# Heavy- and light-chain edits in an antibody Fv against a C-type cytochrome

The target was a C-type cytochrome from Hufsiella ginkgonis, a member of a family of heme-carrying electron-transfer proteins; the sequence used may be one domain of a longer protein. The binder was an antibody Fv, with one heavy and one light variable domain. The effects described here come from a structure prediction model, not from measurement, and real binding may differ.

Target sequence: MTAVYSSCQDSSQLNYAWYYANGKQLYEQHCQNCHNADGSGLGALIPPLTDTVFMKERSGSLPCLVRDGVKGKMIVGGKPFDGEMPGNNKLADIDIAAVLTYVTNSFGNKQGIYETKRVGACVGVR

Starting binder: VH: QVQLQHSGGGLEQPGGSLRISCAASGFTFSTSALSWVRQAPGKGLQWVSTISGSGREIHYADSVRGRFTVSRDTSKNMVYLQMNSLRVEDTALYYCVKRHAGGDFWGQGTLVTVSS VL: DIQMTQSPATLSVSPGETVTLSCRASQSVGGSAAWYRHKAGQAPMILVSGGSNRASGAPARFSGSGYGTEFTLTITSLQSEDFAVYYCLQYDDFPFTFGQGTKVEVK

Predicted structure:
């Protein structure tokens, strides 16, 4: 007995839904206490994820930020932030891709699937 | 569960020094900013200082800058407030505070009294 | 420095009433405002964060609104523990600043 999967469905839509749903769950577990449910951050202490310019310009480095955390100054929305963000080195690459899919599509950005291969290609600072 | 336990406090004369401390548990200390907030008798709340998780970024209220020093010891999960050149107006209940997006956590407070 | 100005300074009301407290920032703080209830002998309790987000553990009778420079806290059906001093706080920029407080007292 073979289950017949509809070949009419766009596999990219099914992949997106999986990444987004799992990313939301991981965001709630690992990120939301700091960045808030709406991605607004915490004033001068924690940067927002709603700054679409930052999120687009830094899109390639986002996996490094999630995996390794942040220890240096950065400018988000014209404001300086020099707080630390903890790393998430226990998250697998696919989990980081899911979180980043959620983050880059929920807070004023629509970047589509954050591909797992982009997470693997991020090897710290070059 | 987050806990912020105060110690230190007491009576000093104007011009004196005192160190108060806050022991933290129940969260990742090394990545969490911590703040000092005080309330003088019969007065409102006043933010005093904030130290970043790394300890590299520190901010003070103008009324204490140059006299108070906040520091942290990650190996002991401690935050300290060294208060020098104390003034009568520094008399207050001092709170250690951890803020996060869904709310914040406050210690029980420690009383510092400055009087001649 | 951003100044937070609360009004009224004192509010005399009866239990069960609904009240609204106001806080004005001297410049935009976006959504980076919080409200606290402070009862004598206790640490302050956060009620609202982010301008309008009820804090975890805050009773449902508390609601906040506002963005930018104008913020309000609404308390429906005042309980005995709500007769206290209320503070707003901006945390958009250092130095962080509290309002001067609003005392809610029994009429």
């Amino acid at each position: 007995m073979t289950a017949v999967y509809s070949s009419c469905q766009d596999s990219s839509q099914l992949n997106y839904a999986w990444y987004y749903a799992n990313g939301k769950q991981l965001y709630e577990q690992h990120c939301q206490n700091c960045h808030n449910a709406d991605g607004s951050g915490l004033g001068a202490l924690i940067p927002p994820l709603t700054d679409t310019v930052f999120m687009k310009e830094r899109s390639g480095s986002l996996p490094c930020l999630v995996r390794d955390g942040v220890k240096g100054k950065m400018i988000v929305g014209g404001k300086p932030f020099d707080g630390e963000m903890p790393g998430n080195n226990k998250l697998a690459d696919i989990d980081i891709a899911a979180v980043l899919t959620y983050v880059t599509n929920s807070f004023g950005n629509k970047q589509g699937i954050y591909e797992t291969k982009r997470v693997g290609a991020c090897v710290g600072v070059r | 569960q987050v806990q912020l336990q105060h110690s230190g406090g007491g009576l000093e004369q104007p011009g004196g020094s005192l160190r108060i401390s806050c022991a933290a548990s129940g969260f990742t200390f090394s990545t969490s900013a911590l703040s000092w907030v005080r309330q003088a008798p019969g007065k409102g709340l006043q933010w005093v200082s904030t130290i970043s998780g790394s300890g590299r970024e520190i901010h003070y209220a103008d009324s204490v800058r140059g006299r108070f020093t906040v520091s942290r010891d990650t190996s002991k999960n401690m935050v300290y407030l060294q208060m020098n050149s104390l003034r009568v107006e520094d008399t207050a209940l001092y709170y250690c505070v951890k803020r996060h997006a869904g709310g914040d956590f406050w210690g029980q407070g420690t009383l510092v009294t400055v009087s001649s | 420095d951003i100044q937070m100005t609360q009004s009224p300074a004192t509010l005399s009301v009866s239990p069960g009433e609904t009240v609204t407290l106001s806080c004005r920032a001297s410049q935009s703080v976006g959504g980076s405002a919080a409200w606290y209830r402070h009862k004598a002998g206790q640490a302050p309790m956060i009620l609202v964060s982010g301008g309008s987000n009820r804090a975890s553990g805050a009773p449902a009778r508390f609601s906040g609104s506002g963005y930018g420079t104008e913020f309000t806290l609404t308390i429906t059906s005042l309980q005995s523990e709500d007769f206290a001093v209320y503070y707003c706080l901006q945390y958009d920029d250092f130095p962080f600043t509290f309002g001067q407080g609003t005392k809610v007292e029994v009429k």

Residues are numbered sequentially along each chain, not by an antibody numbering scheme.

The site on the target mixes two kinds of surface. One part is small and largely nonpolar: the loop residues G41, L42, G43, A44 and L45, next to the polar residues Q32, N33 and N36. The other is charged, with K71, K79, D82 and E84 close to G83 and P86. Each round below tested its edits on the best design so far, called the baseline.

## 1. Round 1: heavy R56I + light Y91K + light D92E

Three edits were made together. Heavy R56, in CDR-H2, bonded through its side chain to the backbone of target K71 and formed a salt bridge with target D82. In CDR-L3, light Y91 packed against target L42 and G43 and shared a backbone-to-backbone hydrogen bond with A44, while light D92 held target K79 through a salt bridge and a backbone hydrogen bond.

The variant's affinity was predicted to sink far below the baseline, which stayed as it was. The model settled on no reliable placement for the new side chains, so their contacts could not be read. Isoleucine cannot form the salt bridge that arginine made, which may have contributed, but the three edits were not separated.

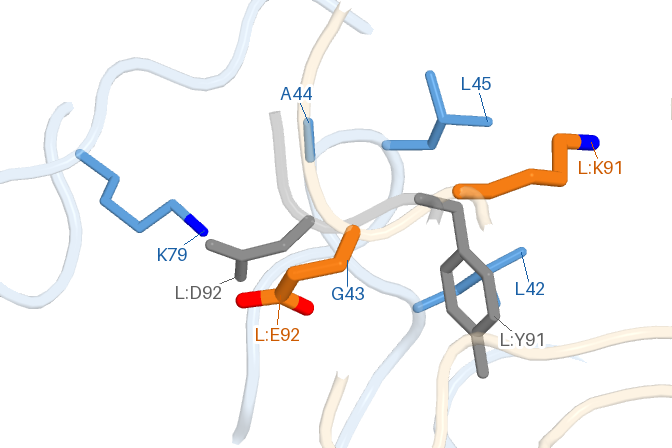
Close-up of light Y91K and D92E, with target residues L42, G43, A44, L45 and K79; the old side chains are gray, the new ones orange and the target's residues blue. The close-ups each come from a single predicted structure, whose polar contacts are dashed; some don't hold up in repeat predictions, and the text doesn't count them.

## 2. Round 2: heavy A101V

Heavy A101 sits in CDR-H3. It shared a backbone-to-backbone hydrogen bond with target N33 and packed against C34 and N36.

Introduced into the binder, A101V gave an affinity that was predicted to be improved, and the edit was carried forward. V101 packed against target N33, N36 and L42; the backbone bond to N33 was no longer seen. A likely reason is that valine's larger nonpolar side chain offered more surface to this part of the target, including L42.

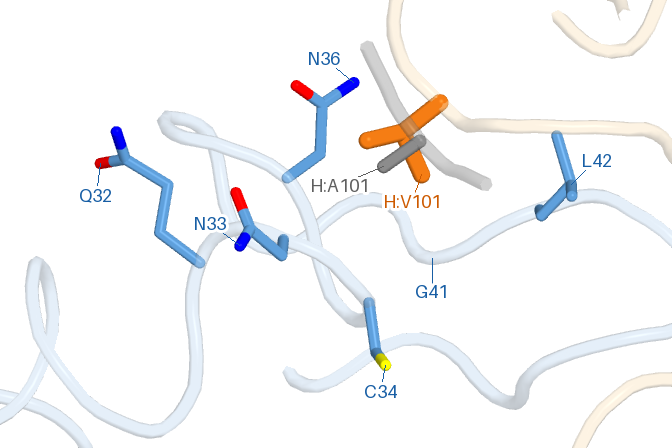
Close-up of heavy A101V with target residues Q32, N33, C34, N36, G41 and L42.

## 3. Round 3: light F94Y

Light F94, in CDR-L3, packed its ring against target A44. The edit kept an aromatic ring but added a hydroxyl group.

With F94Y, this binder was predicted to grip the target far worse, so F94 was kept. No dependable pose emerged for Y94, and the contacts therefore do not explain the size of the drop. The added polar group may have been unwelcome beside a small nonpolar alanine.

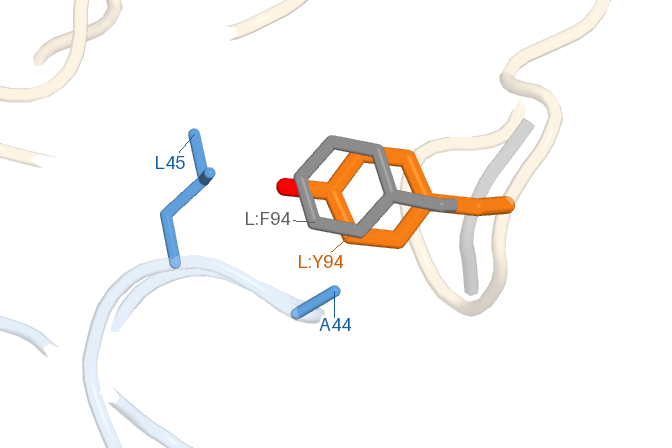
Close-up of light F94Y with target residues A44 and L45.

## 4. Round 4: heavy E57R + heavy V101H + light Y91F

Heavy E57, in CDR-H2, packed against target D82 and bonded through its side chain to that residue's backbone. Heavy V101 packed against N33, N36 and L42. Light Y91 covered L42 and G43 and kept its backbone pairing with A44.

In the model, the three edits together rendered the binder much less sticky toward the target, and the baseline did not change. None of the new residues was placed with confidence. Histidine is more polar than valine and may have suited the contact with L42 less well, but the result cannot be assigned to any one edit.

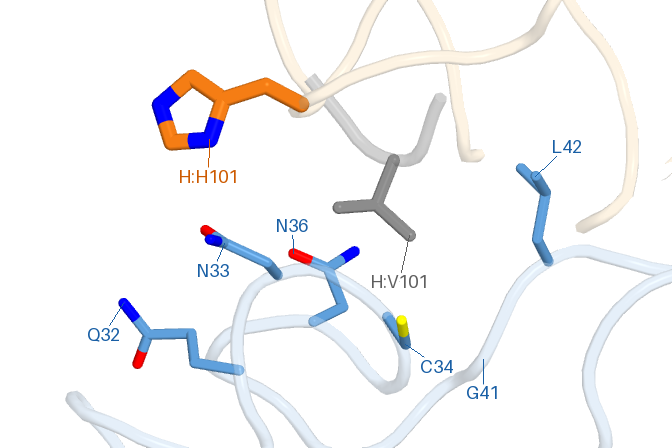
Close-up of heavy V101H, laid onto the earlier design's pose, with target residues Q32, N33, C34, N36, G41 and L42.

## 5. Round 5: heavy S52Y + heavy E57T + light D92W

Heavy S52, in CDR-H2, made only glancing contact with target D82 and G83. Heavy E57 packed against D82 and bonded to its backbone. Light D92 still held K79 through a salt bridge and a backbone hydrogen bond.

The combination was flagged as probably tighter than the baseline, and all three edits were carried forward. Y52 packed against target L45, G83 and E84, and its side chain bonded to the backbone of L45. T57 packed against G83 and E84 and hydrogen-bonded to E84. W92 packed against K79, kept the backbone bond to it and added a backbone pairing with A44.

Nearby, heavy S54 gained hydrogen bonds to E84 and heavy H59 bonded to the backbone of D82, while heavy R56 lost its contacts with K71 and D82. The gain may reflect the larger aromatic surfaces and the removal of a negative charge from beside D82, though the edits were not tested apart.

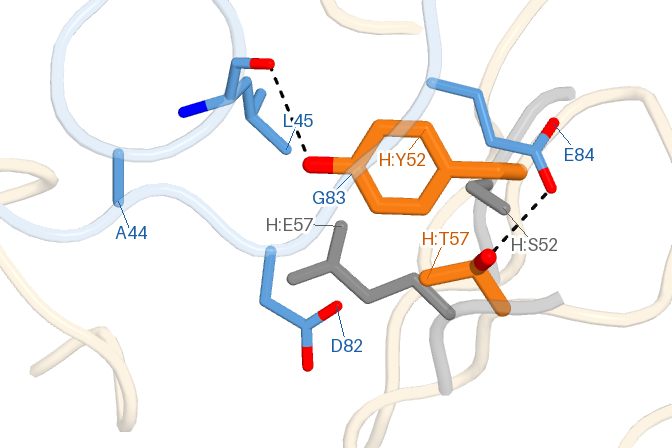
Close-up of heavy S52Y and E57T, with the old binder laid onto the new pose, and target residues A44, L45, D82, G83 and E84.

## 6. Round 6: light S32K

Light S32 lies in CDR-L1, where it made slight contact with target G43.

Once S32K was made, the binder was expected to grip the target far more loosely than the baseline did, so S32 stayed. K32 had no trustworthy placement, and no contacts could be compared. A long, charged side chain may have been hard to accommodate where a small serine had sat close to a glycine.

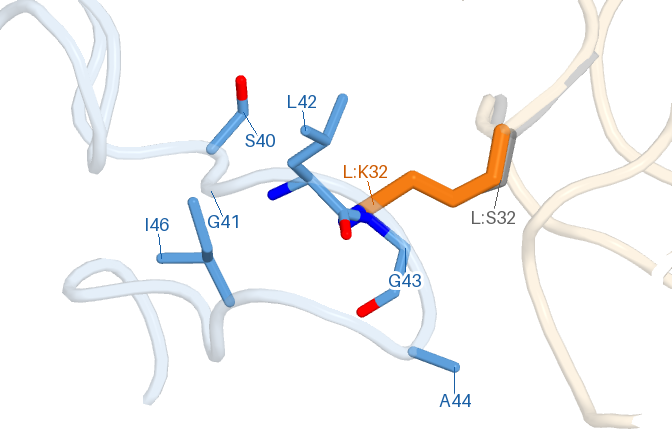
Close-up of light S32K, laid onto the earlier design's pose, with target residues S40, G41, L42, G43, A44 and I46.

## 7. Round 7: light F94S

This round returned to light F94, which in the current baseline packed against both A44 and L45 of the target. Serine replaced the ring with a small polar side chain.

The variant's affinity was predicted to sink far below the baseline, and F94 was retained. The model gave no confident position for S94. Serine lacks the nonpolar surface that phenylalanine offered to A44 and L45, which probably mattered.

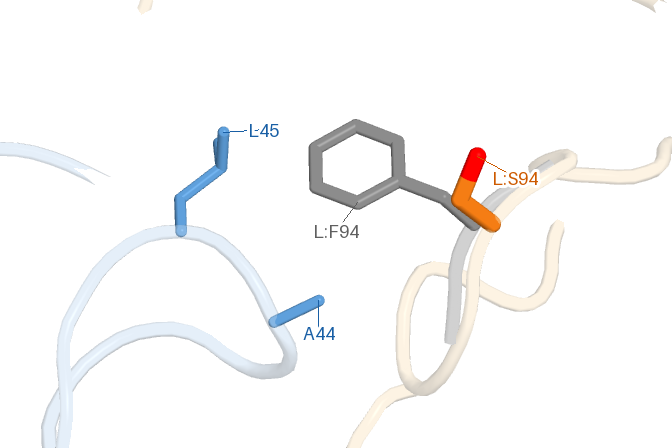
Close-up of light F94S, laid onto the earlier design's pose, with target residues A44 and L45.

## 8. Round 8: heavy Y52S + heavy V101G + light D93E

Heavy Y52 packed against target L45, G83 and E84 and bonded to the backbone of L45. Heavy V101 packed against N33, C34, N36 and L42. Light D93, in CDR-L3, formed a salt bridge with K79.

Introduced into the binder, the three edits gave an affinity that was predicted to be badly compromised, and the baseline stood. The binder shifted on the target. S52 packed only against L45, G101 made passing contact with Q32, N36 and A37, and E93 merely brushed G43 and K79.

A new salt bridge between heavy R56 and E84 appeared, but heavy T31 lost its packing against P86, and S54 and T57 each lost a hydrogen bond to E84. The lost side-chain surface at 52 and 101 is a plausible cause, although the edits came together.

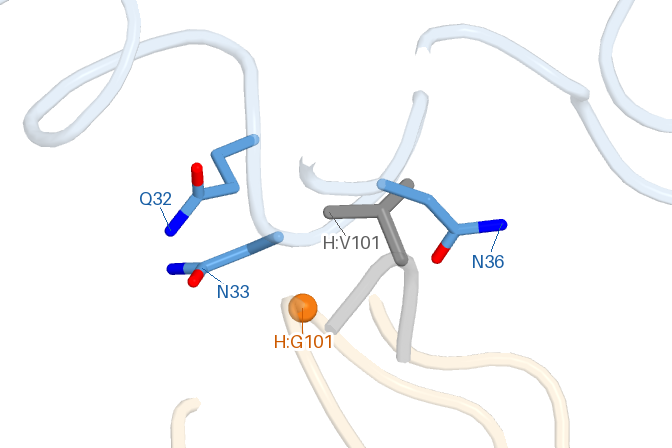
Close-up of heavy V101G, with the old binder laid onto the new pose, and target residues Q32, N33 and N36.

## 9. Round 9: light Y91S

Light Y91 packed against target L42 and G43 and paired with A44 through the backbone. Here it was changed alone.

With Y91S, this binder was predicted to grip the target worse, and Y91 was kept. S91 preserved the backbone pairing with A44 but lost the packing against L42 and G43. The aromatic ring therefore seems to have contributed something that the backbone bond alone did not replace.

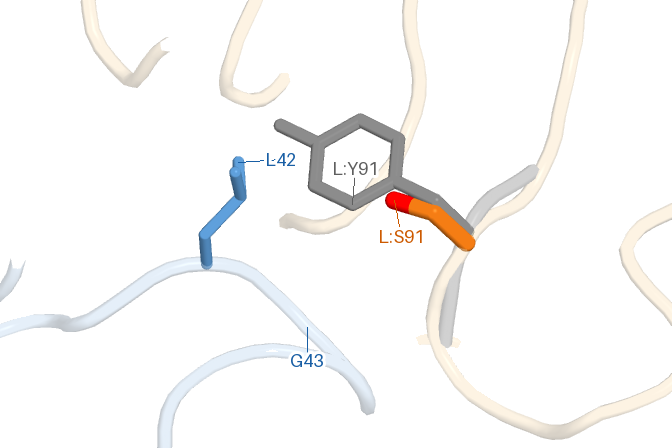
Close-up of light Y91S with target residues L42 and G43.

## 10. Round 10: heavy R99F

Heavy R99, in CDR-H3, lay against target L42 and L45, a charged side chain facing two nonpolar ones.

In the model, R99F rendered the binder stickier toward the target, and F99 joined the baseline. F99 packed against L45 only, and light F96 lost its packing against A44, so the contact list alone does not account for the gain. A nonpolar aromatic ring is probably a better match for leucine than a charged arginine.

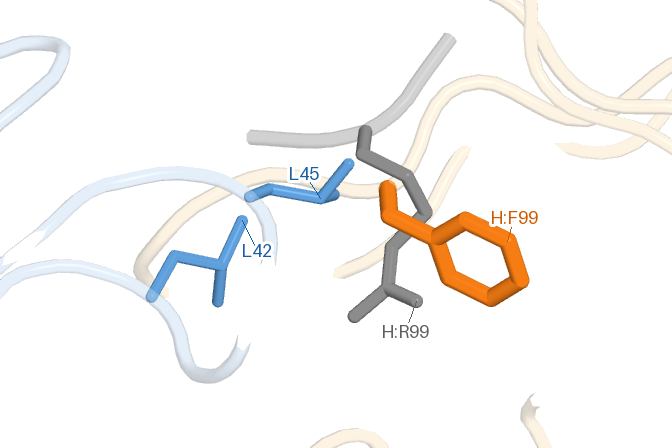
Close-up of heavy R99F with target residues L42 and L45.

## 11. Round 11: heavy T50E

Heavy T50, in CDR-H2, came only lightly into contact with target L45.

T50E was flagged as probably far looser than the baseline, and T50 was retained. E50 packed against L45, and heavy R56 regained its salt bridge with D82 and its bond to the backbone of K71. Against that, Y52 moved its packing from E84 to D82, and S54 lost its backbone bond to E84. A negative charge placed against a leucine is the likeliest problem.

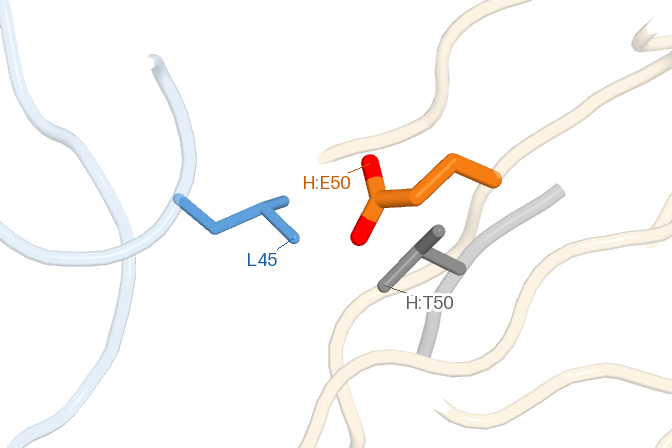
Close-up of heavy T50E with target residue L45.

## 12. Round 12: heavy G53N + heavy S54N + heavy T57L

All three edits fell in CDR-H2, near target E84. Heavy G53 barely met E84. S54 hydrogen-bonded to it through both backbone and side chain. T57 did the same and also packed against G83 and E84.

Once these edits were made, the binder was expected to grip the target more loosely than the baseline did, and none was kept. N53 had no steady contact, N54 packed against E84 without the hydrogen bonds, and L57 packed against D82 instead. H59 also lost its bond to the backbone of D82. Leucine's side chain cannot hydrogen-bond as threonine's can, which may explain part of the loss.

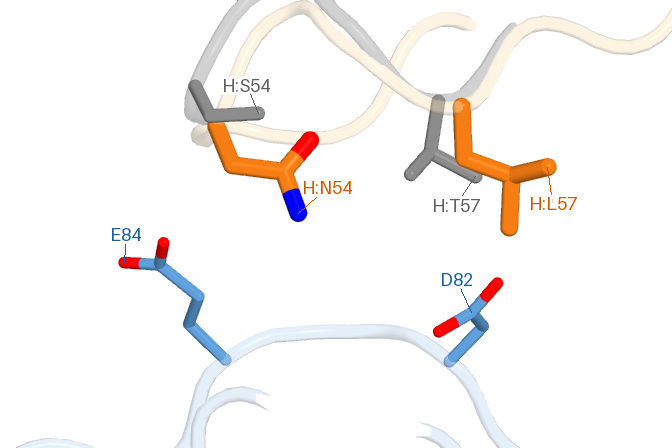
Close-up of heavy S54N and T57L, with the old binder laid onto the new pose, and target residues D82 and E84.

## 13. Round 13: heavy G53P + heavy S54L + heavy H100S

Two of these edits revisited CDR-H2, where G53 grazed target E84 and S54 made its two hydrogen bonds to that residue. The third was in CDR-H3, where heavy H100 lightly touched N33 and L42.

The variant's affinity was predicted to rise above the baseline, and all three edits were carried forward. P53 packed against target P86. L54 packed against K71 and E84 while keeping the backbone bond to E84, and S100 only skimmed L42. Heavy R56 gained a backbone bond to E84 and T57 added packing against D82, whereas F99 lost its packing against L45. The added nonpolar surface at 53 and 54 probably helped, though the share owed to each edit is unknown.

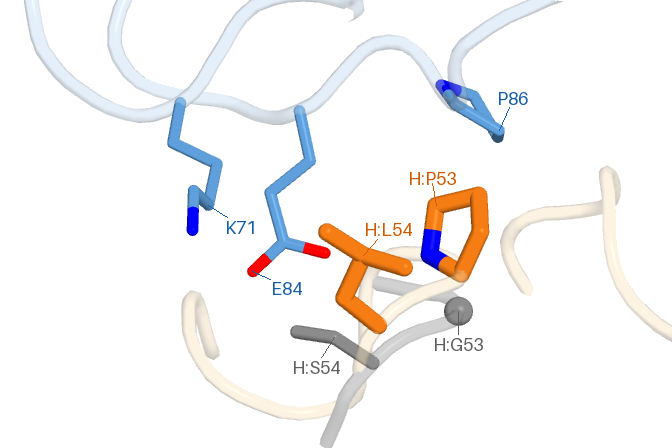
Close-up of heavy G53P and S54L with target residues K71, E84 and P86.

## 14. Round 14: heavy Y52R + heavy G55S + heavy S100A

Heavy Y52 packed against target L45, G83 and E84 and bonded to the backbone of L45. Heavy G55, also in CDR-H2, only just reached E84, and S100 had its slight contact with L42.

Introduced into the binder, these edits gave an affinity that was predicted to be severely compromised, and the baseline was unchanged. R52 bonded to the backbones of A44 and L45 and packed against D82, S55 had no steady contact, and A100 touched L42 as lightly as before. P53 lost its packing against P86, and L54 and R56 lost their backbone bonds to E84. Loss of the tyrosine ring from L45 is a reasonable suspect, but the edits were not separated.

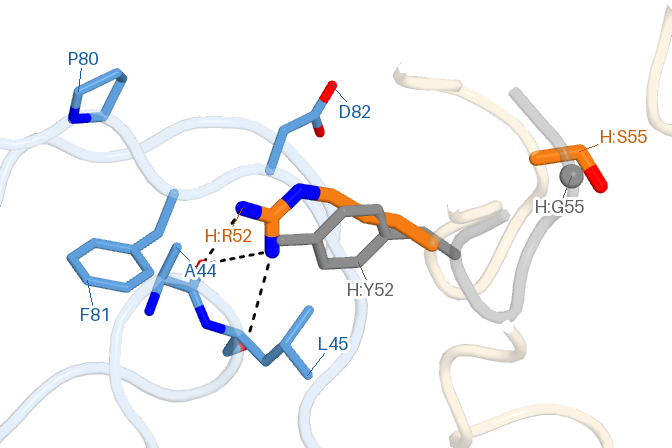
Close-up of heavy Y52R and G55S, with the old binder laid onto the new pose, and target residues A44, L45, P80, F81 and D82.

## Overall best design

The best design was the one from round 13. It carried heavy S52Y, G53P, S54L, E57T, R99F, H100S and A101V together with light D92W, and its predicted affinity was far better than that of the starting binder.

Final binder: VH: QVQLQHSGGGLEQPGGSLRISCAASGFTFSTSALSWVRQAPGKGLQWVSTIYPLGRTIHYADSVRGRFTVSRDTSKNMVYLQMNSLRVEDTALYYCVKFSVGGDFWGQGTLVTVSS VL: DIQMTQSPATLSVSPGETVTLSCRASQSVGGSAAWYRHKAGQAPMILVSGGSNRASGAPARFSGSGYGTEFTLTITSLQSEDFAVYYCLQYWDFPFTFGQGTKVEVK

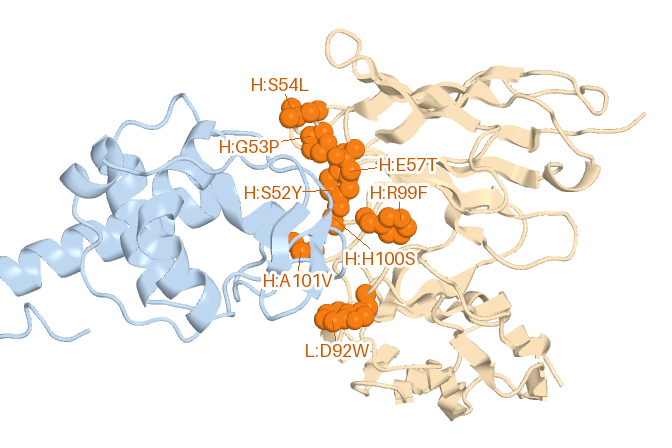
The whole final complex, with the target pale blue, the binder pale orange and the side chains that differ from the start shown as orange spheres.

## What this target wants from a binder

Around target L42, A44 and L45, the predictions favored nonpolar and aromatic side chains. The clearest evidence came from edits made alone. Light F94 tolerated neither an added hydroxyl nor a change to serine, light Y91 needed its ring as well as its backbone bond, and heavy 99 did better as phenylalanine than as arginine. Heavy 101 favored valine over alanine; histidine and glycine there appeared only in losing combinations.

Along D82, G83, E84 and P86, the predictions favored a CDR-H2 that combined packing with hydrogen bonds. Tyrosine at 52, proline at 53, leucine at 54 and threonine at 57 all came from winning combinations, so their separate worth remains uncertain. Near K79, light W92 and the acidic D93 were both part of the best design, but neither was tested alone.

The predictions advised most firmly against charge at two lightly touching positions: glutamate at heavy 50, against L45, and lysine at light 32, beside G43. They also suggest that new polar contacts may not make up for lost packing, since heavy T50E gained a salt bridge elsewhere and was still predicted to bind far worse.